Mutating a minibinder against an archaeal RidA family protein

The target was a RidA family protein from a Nitrososphaerota archaeon.

Target sequence: MKVKRKEIVKPVKGRPPAGPYSRAVRFGDLVFVSGISPRNSDGSPFKGSFEKEVQNVLDNIGKVLEDAGSGLDNVLKVTVILRDEIDWERMNSVYRKFFPKEPPARTTFQSGIGASVEMDAIAYVS

Starting binder: MYLVIIEFASGHKIARSPNGALDENPGHAPPYRTLRAAERTVDRIRREIAEDPENADIRAFVEPAS

This is the structural model for those sequences.
Amino acid sequence: MKVKRKEIVKPVKGRPPAGPYSRAVRFGDLVFVSGISPRNSDGSPFKGSFEKEVQNVLDNIGKVLEDAGSGLDNVLKVTVILRDEIDWERMNSVYRKFFPKEPPARTTFQSGIGASVEMDAIAYVS
Amino acid sequence: MYLVIIEFASGHKIARSPNGALDENPGHAPPYRTLRAAERTVDRIRREIAEDPENADIRAFVEPAS
């Protein structure tokens, strides 16, 4: 087995980072995705119903994972940050459609983020 | 010790811990040390509820930790 090293995922379908961090990092068979908030392809904030904003975040995570040779079916862990605790059930109503079988491990918490929702992910490459 | 509880129209409950973690199992949630801290959190959540009439059936409240 070769010595594993940190590899920066080149954004192709996913949007490049806007700051001093990588969009995603690969180490061996694991992929670590930076926090993603609702965004249009040009980087501007995506605005819609809360449900559409959750959908947008999960779709964008999917694009980043594809760039890494992974996909939403390979997600092992998600962290969900909600601006408003009361959106818990609405978030789950969309979220469950993306992970209908064998859902990843999850941590959910509230924080004073500027967007309605933000998520990161850890996935594997098979 | 005090729990901050959010109850949805469905009857489902979650707890909000002092650090922001949200827990489906309120009995396992870390409690607030003082009533005042729990009440400040509940007051903020109640203001969020009040922003949209569609949220009228959501409740936030403090309860004593067991």

Every structure here was computed, and every binding verdict was a prediction from those structures, not a measurement.

1. p.Glu24Asp/p.Glu48Lys: probably a better binder than the start, by prediction. On the binder's first helix, Glu48 had sat beside the target's like-charged Asp84 and Glu85. Lys48 made a salt bridge with Asp84 and also packed on target Ile86, while loop residue 24 stayed against target Trp88. Relieving repulsion was a plausible explanation, though neither mutation was tested alone. This became the working design.

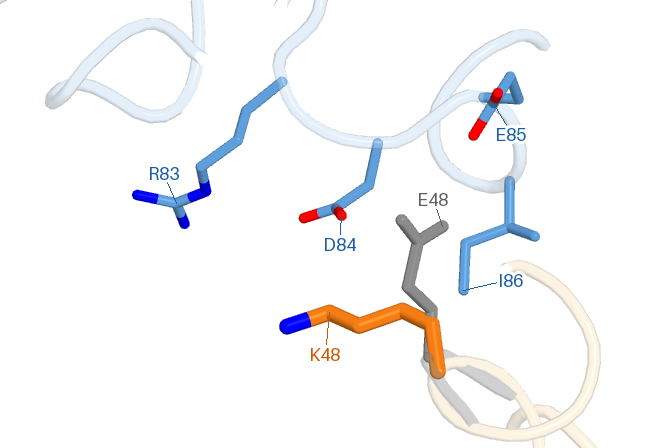
p.Glu48Lys with target Arg83, Asp84, Glu85 and Ile86, with the old side chain gray, the new one orange and the target's residues blue. Dashes in these pictures mark polar contacts in a single prediction; some don't hold up in repeat predictions, and the text doesn't count them.

2. With p.Leu22Met/p.Arg44His, the binder was predicted to be far poorer than the working design. On the third strand, Met22 kept leucine's contacts and added target Leu82 and Gln110. But histidine, shorter than arginine and mostly uncharged, lost the salt bridge from helix position 44 to target Glu85, and binder Lys48 left Ile86. The extra packing apparently could not compensate.

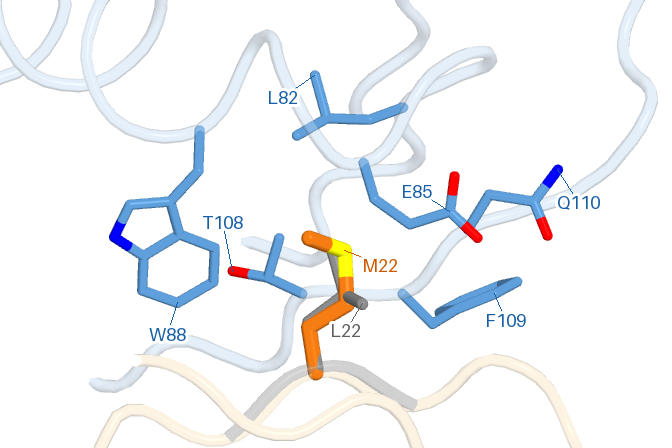
p.Leu22Met with target Leu82, Glu85, Trp88, Thr108, Phe109 and Gln110.

3. Next came p.Arg16Lys/p.Asn19Gln, modelled as a looser binder than the working design. On the second strand, Lys16 preserved arginine's salt bridge to target Glu85 and hydrogen bond to target Gln110. Loop residue 19 lost only a glancing touch on Gln110, so the contacts did little to explain the decline.

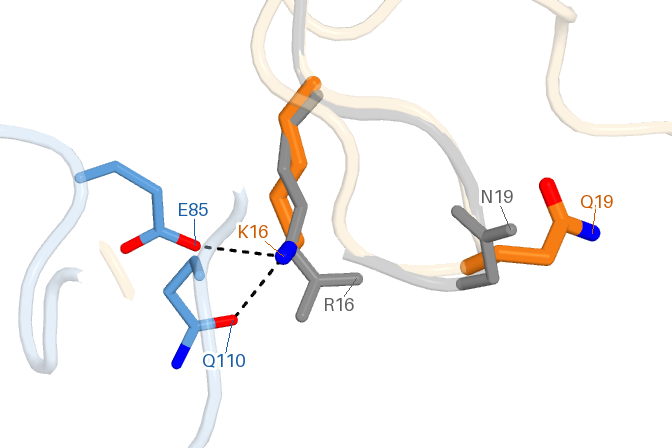
p.Arg16Lys/p.Asn19Gln with target Glu85 and Gln110.

4. Honestly, p.Phe8Val/p.Ile14His looked like a large step backward in the predictions. Phe8, on the binder's first strand, had spanned target Ile86, Trp88 and Glu89, whereas the smaller valine reached only Glu89. On the second strand, His14 stayed against Trp88 and added a hydrogen bond to the target's Glu85 backbone. That bond seemed a poor trade for hydrophobic cover.

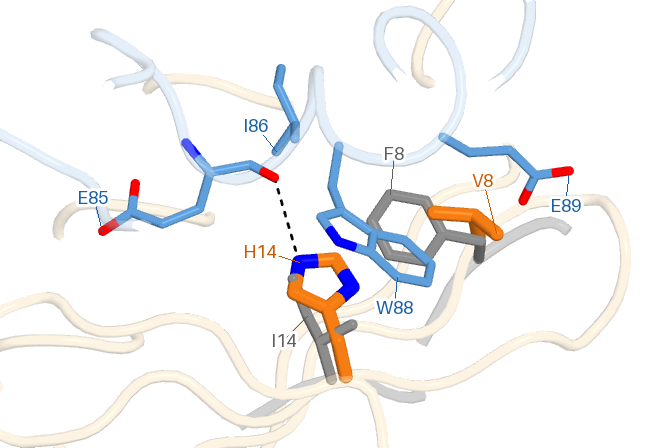
p.Phe8Val/p.Ile14His with target Glu85, Ile86, Trp88 and Glu89.

5. Against the target, p.His12Ile/p.Arg16Lys made for a worse predicted binder. His12, on the second strand, had grazed target Trp88 and Glu89, and isoleucine grazed only Glu89. Binder Lys48 also left Ile86. Lys16 again kept its contacts, but its presence in two declines hinted that arginine's broad guanidinium group better suited the span between target Glu85 and Gln110.

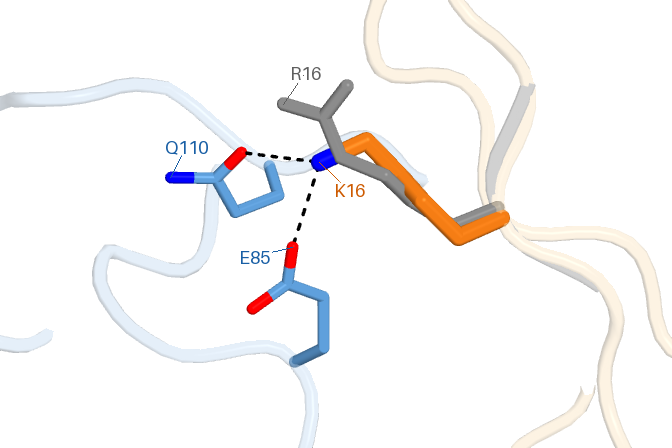
p.Arg16Lys with target Glu85 and Gln110.

6. The p.Arg16Phe/p.Leu22Arg variant was expected to bind far less strongly. It could not be placed reliably on the target, so its contacts were unknown. Phenylalanine could not supply Arg16's salt bridge, and arginine put a charge where Leu22 had nestled against target Trp88 and Phe109. Either might have been responsible.

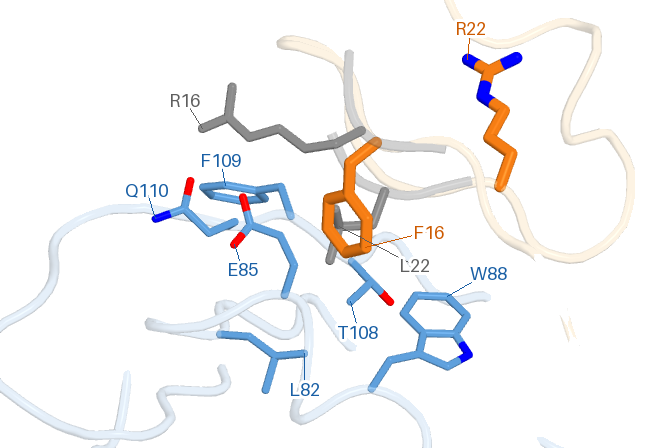
p.Leu22Arg/p.Arg16Phe, laid onto the earlier design's pose, with target Leu82, Glu85, Trp88, Thr108, Phe109 and Gln110.

7. p.His12Phe/p.Asp24Ser: probably a worse binder, as computed. Phe12 packed against target Trp88, which histidine had only brushed, and Ser24 remained on Trp88 as aspartate had. The contacts offered no clear reason for the loss, and an added aromatic contact had not guaranteed a gain.

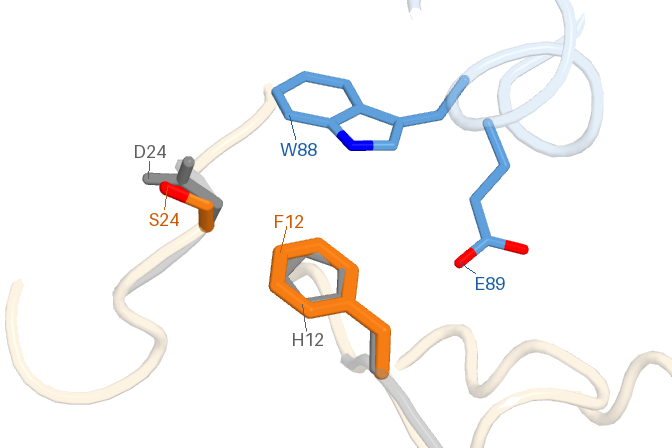
p.His12Phe/p.Asp24Ser with target Trp88 and Glu89.

8. With p.Phe8Leu/p.His12Lys, predicted binding was about on par with the working design. Leu8 still covered target Ile86, Trp88 and Glu89, and Lys12 skimmed Trp88 and Glu89 much as histidine had. This suggested that a sizeable aliphatic side chain could stand in for the ring at position 8. The working design stayed as it was.

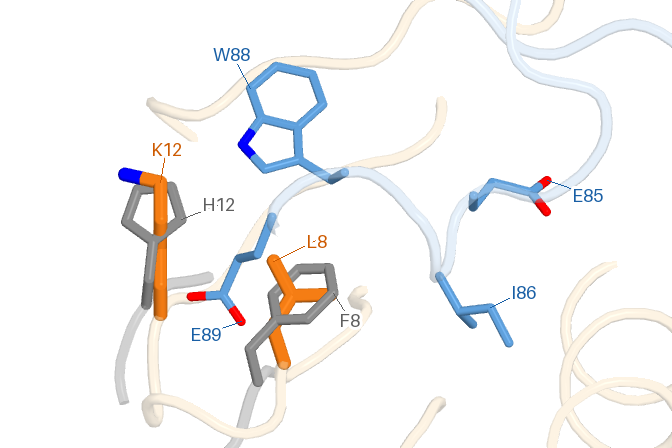
p.Phe8Leu/p.His12Lys with target Glu85, Ile86, Trp88 and Glu89.

9. Then p.Ser10Asp/p.Arg44Ser was evaluated, and it came out as a looser binder in the model. In a binder loop, Ser10's hydrogen bond to target Glu89 gave way to an aspartate facing a like charge. Ser44 lost the salt bridge to target Glu85, and binder Lys48 slipped off Ile86. Both mutations made the binder more negative opposite an acidic surface, a likely source of the penalty.

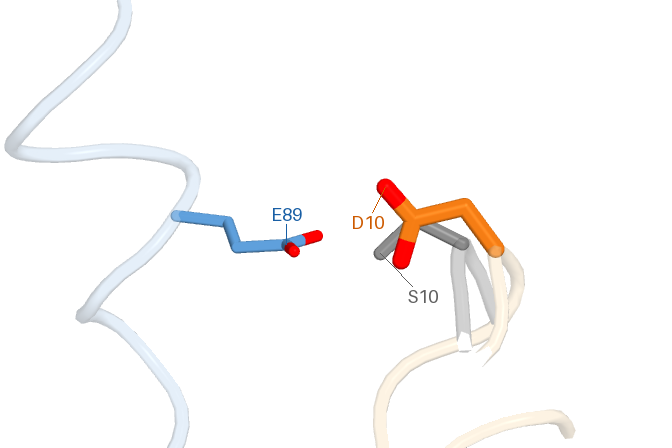
p.Ser10Asp with target Glu89.

10. The p.Leu22Phe/p.Arg44Phe mutant looked like a big step backward in predicted binding. No trustworthy arrangement of the complex emerged. A rigid ring may have crowded the spot where Leu22 met the target's Thr108 and Phe109, and Phe44 had no charge to offer target Glu85. Their separate effects remained unknown.

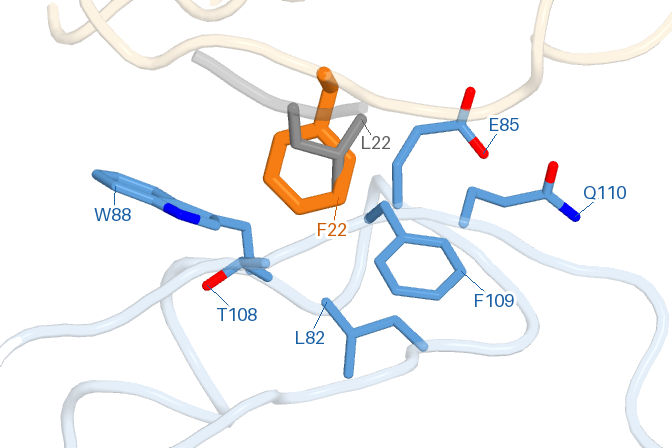
p.Leu22Phe with target Leu82, Glu85, Trp88, Thr108, Phe109 and Gln110.

11. For this target, p.Phe8Leu/p.Gly20Ala made a worse binder in the prediction. On the third strand, Ala20 kept glycine's backbone hydrogen bond with target Gln110 and added packing there, while Leu8 this time missed target Ile86. Since Leu8 had been tolerated in variant 8, the new methyl group may have nudged the binder out of position, though that was only an inference.

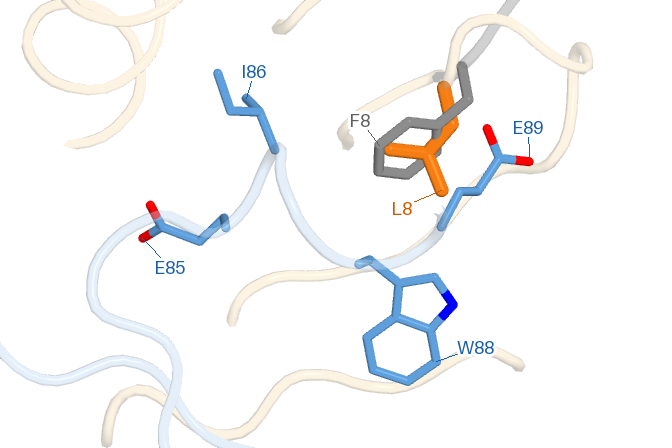
p.Phe8Leu with target Glu85, Ile86, Trp88 and Glu89.

12. The p.Arg16His/p.Gly20Ser variant was predicted to bind much less strongly. His16 hydrogen-bonded to target Glu85 but lost both the salt bridge and the link to target Gln110. Ser20 kept the backbone bond to Gln110, and binder Lys48 left Ile86. The result fitted a need for length and charge at position 16, and perhaps for no side chain at position 20.

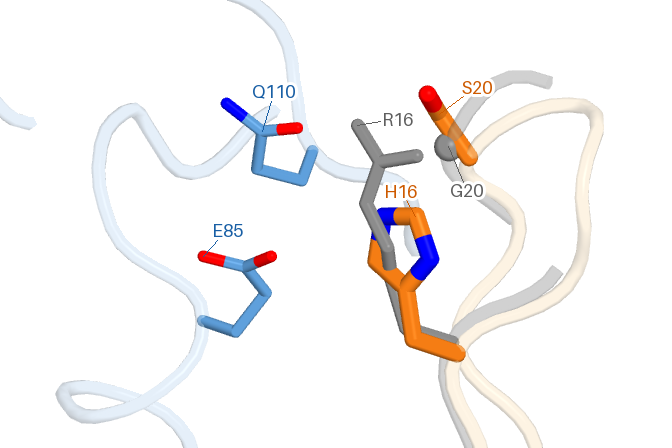
p.Arg16His/p.Gly20Ser with target Glu85 and Gln110.

13. p.Phe8His/p.Ile14Met: probably a far worse binder, according to the model. His8 touched the same target residues as phenylalanine, and Met14 added target Glu85 to its contact with Trp88. The contacts alone did not explain the drop. One possibility was that a polar ring paid a price for burial against the target's Ile86 and Trp88.

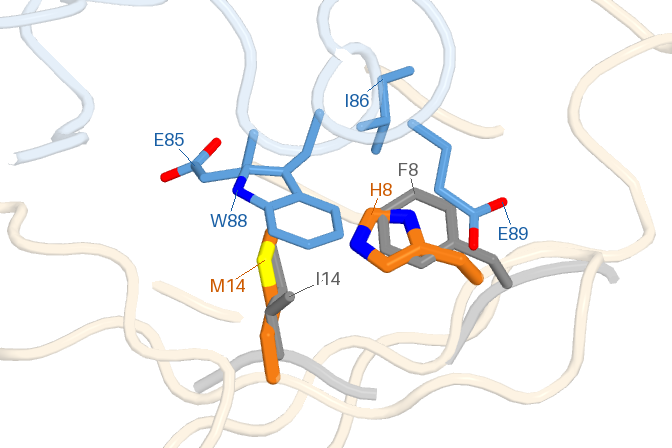
p.Phe8His/p.Ile14Met with target Glu85, Ile86, Trp88 and Glu89.

14. With p.Ile6Val/p.Phe61Tyr, the binder was expected to be roughly level with the working design. On the first strand, the shorter Val6 only grazed target Glu85, where isoleucine had packed. Position 61, on the fourth strand, made no lasting target contact either way, and binder Arg44 gained a hydrogen bond to target Gln110. These conservative mutations seemed tolerated, but were not kept.

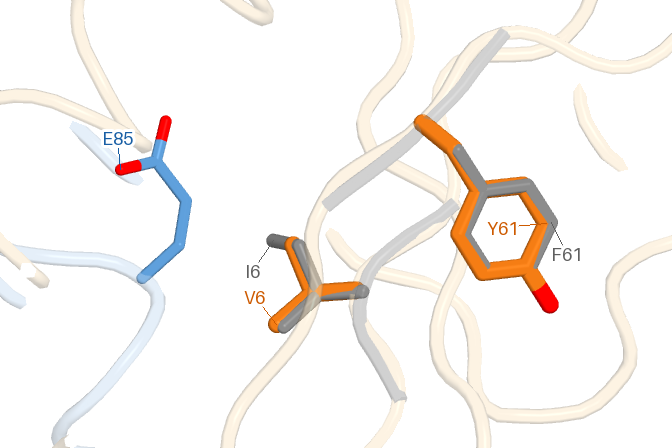
p.Ile6Val/p.Phe61Tyr with target Glu85.

15. Evaluating p.Ile14Lys/p.Ile49Glu gave a far looser predicted binder. Lys14 still lay against target Trp88, but Glu49, on the first helix, hardly reached target Ile86. Binder Leu22 lost target Trp88 and Phe109, and binder Asp24 lost Trp88. Meanwhile the binder's Glu54 and Asn55 met target Arg90 and Ile86, and its Asp52 approached the like-charged target Asp87. Putting charges in place of hydrophobic side chains appeared to have shifted the whole binder.

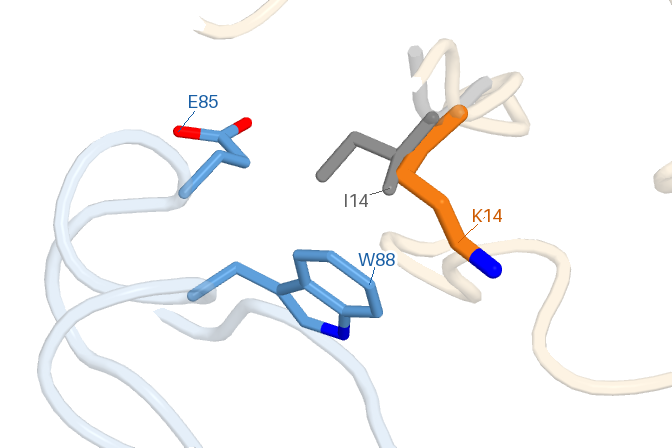
p.Ile14Lys with target Glu85 and Trp88.

16. In the predictions, p.His12Gln/p.Pro30Glu looked like an improvement. Where histidine had only brushed the target, Gln12 formed a hydrogen bond with Trp88, plausibly helped by its flexible amide side chain. Loop residue 30 made no lasting target contact before or after. The new bond was the visible gain, but an indirect contribution from Glu30 could not be excluded. Both mutations were kept.

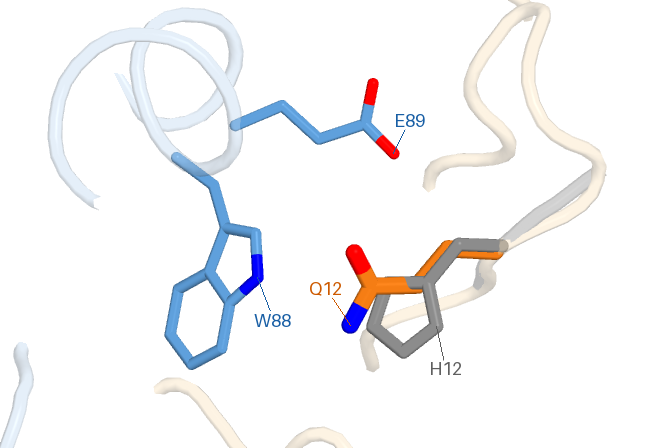
p.His12Gln with target Trp88 and Glu89.

The best design overall was variant 16, carrying p.His12Gln/p.Glu24Asp/p.Pro30Glu/p.Glu48Lys. It was predicted to bind far better than the start, with a confidently modelled interface.

Final binder: MYLVIIEFASGQKIARSPNGALDDNPGHAEPYRTLRAAERTVDRIRRKIAEDPENADIRAFVEPAS

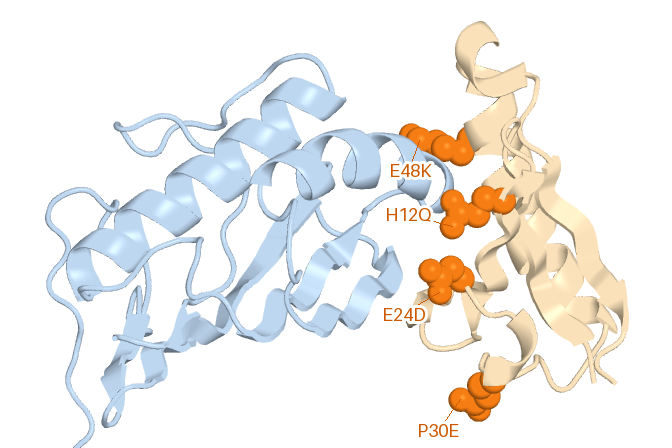
The whole final complex, with the target pale blue, the binder pale orange and the side chains that differ from the start as orange spheres.

So what did this target want? Mutations always came in pairs, so the preferences at single positions were inferences. The predictions favored positive charge opposite the target's acidic patch, with binder Arg16 and Arg44 on Glu85 and Lys48 on Asp84. They favored hydrophobic cover over the target's Ile86 and Trp88, from binder Phe8 (or possibly leucine), Ile14, Ile49 and Ile58. Binder Gly20 and Leu22 paired backbone to backbone with target Gln110 and Thr108, and no variant that replaced either fared as well. Neutral polar side chains suited the edge, with binder Ser10 bonding to target Glu89 and Gln12 to target Trp88.

The predictions argued against acidic residues at binder positions 10 and 48, replacing either arginine, and small, polar or charged substitutes in the hydrophobic patch. They also gave no support to adding contacts for their own sake.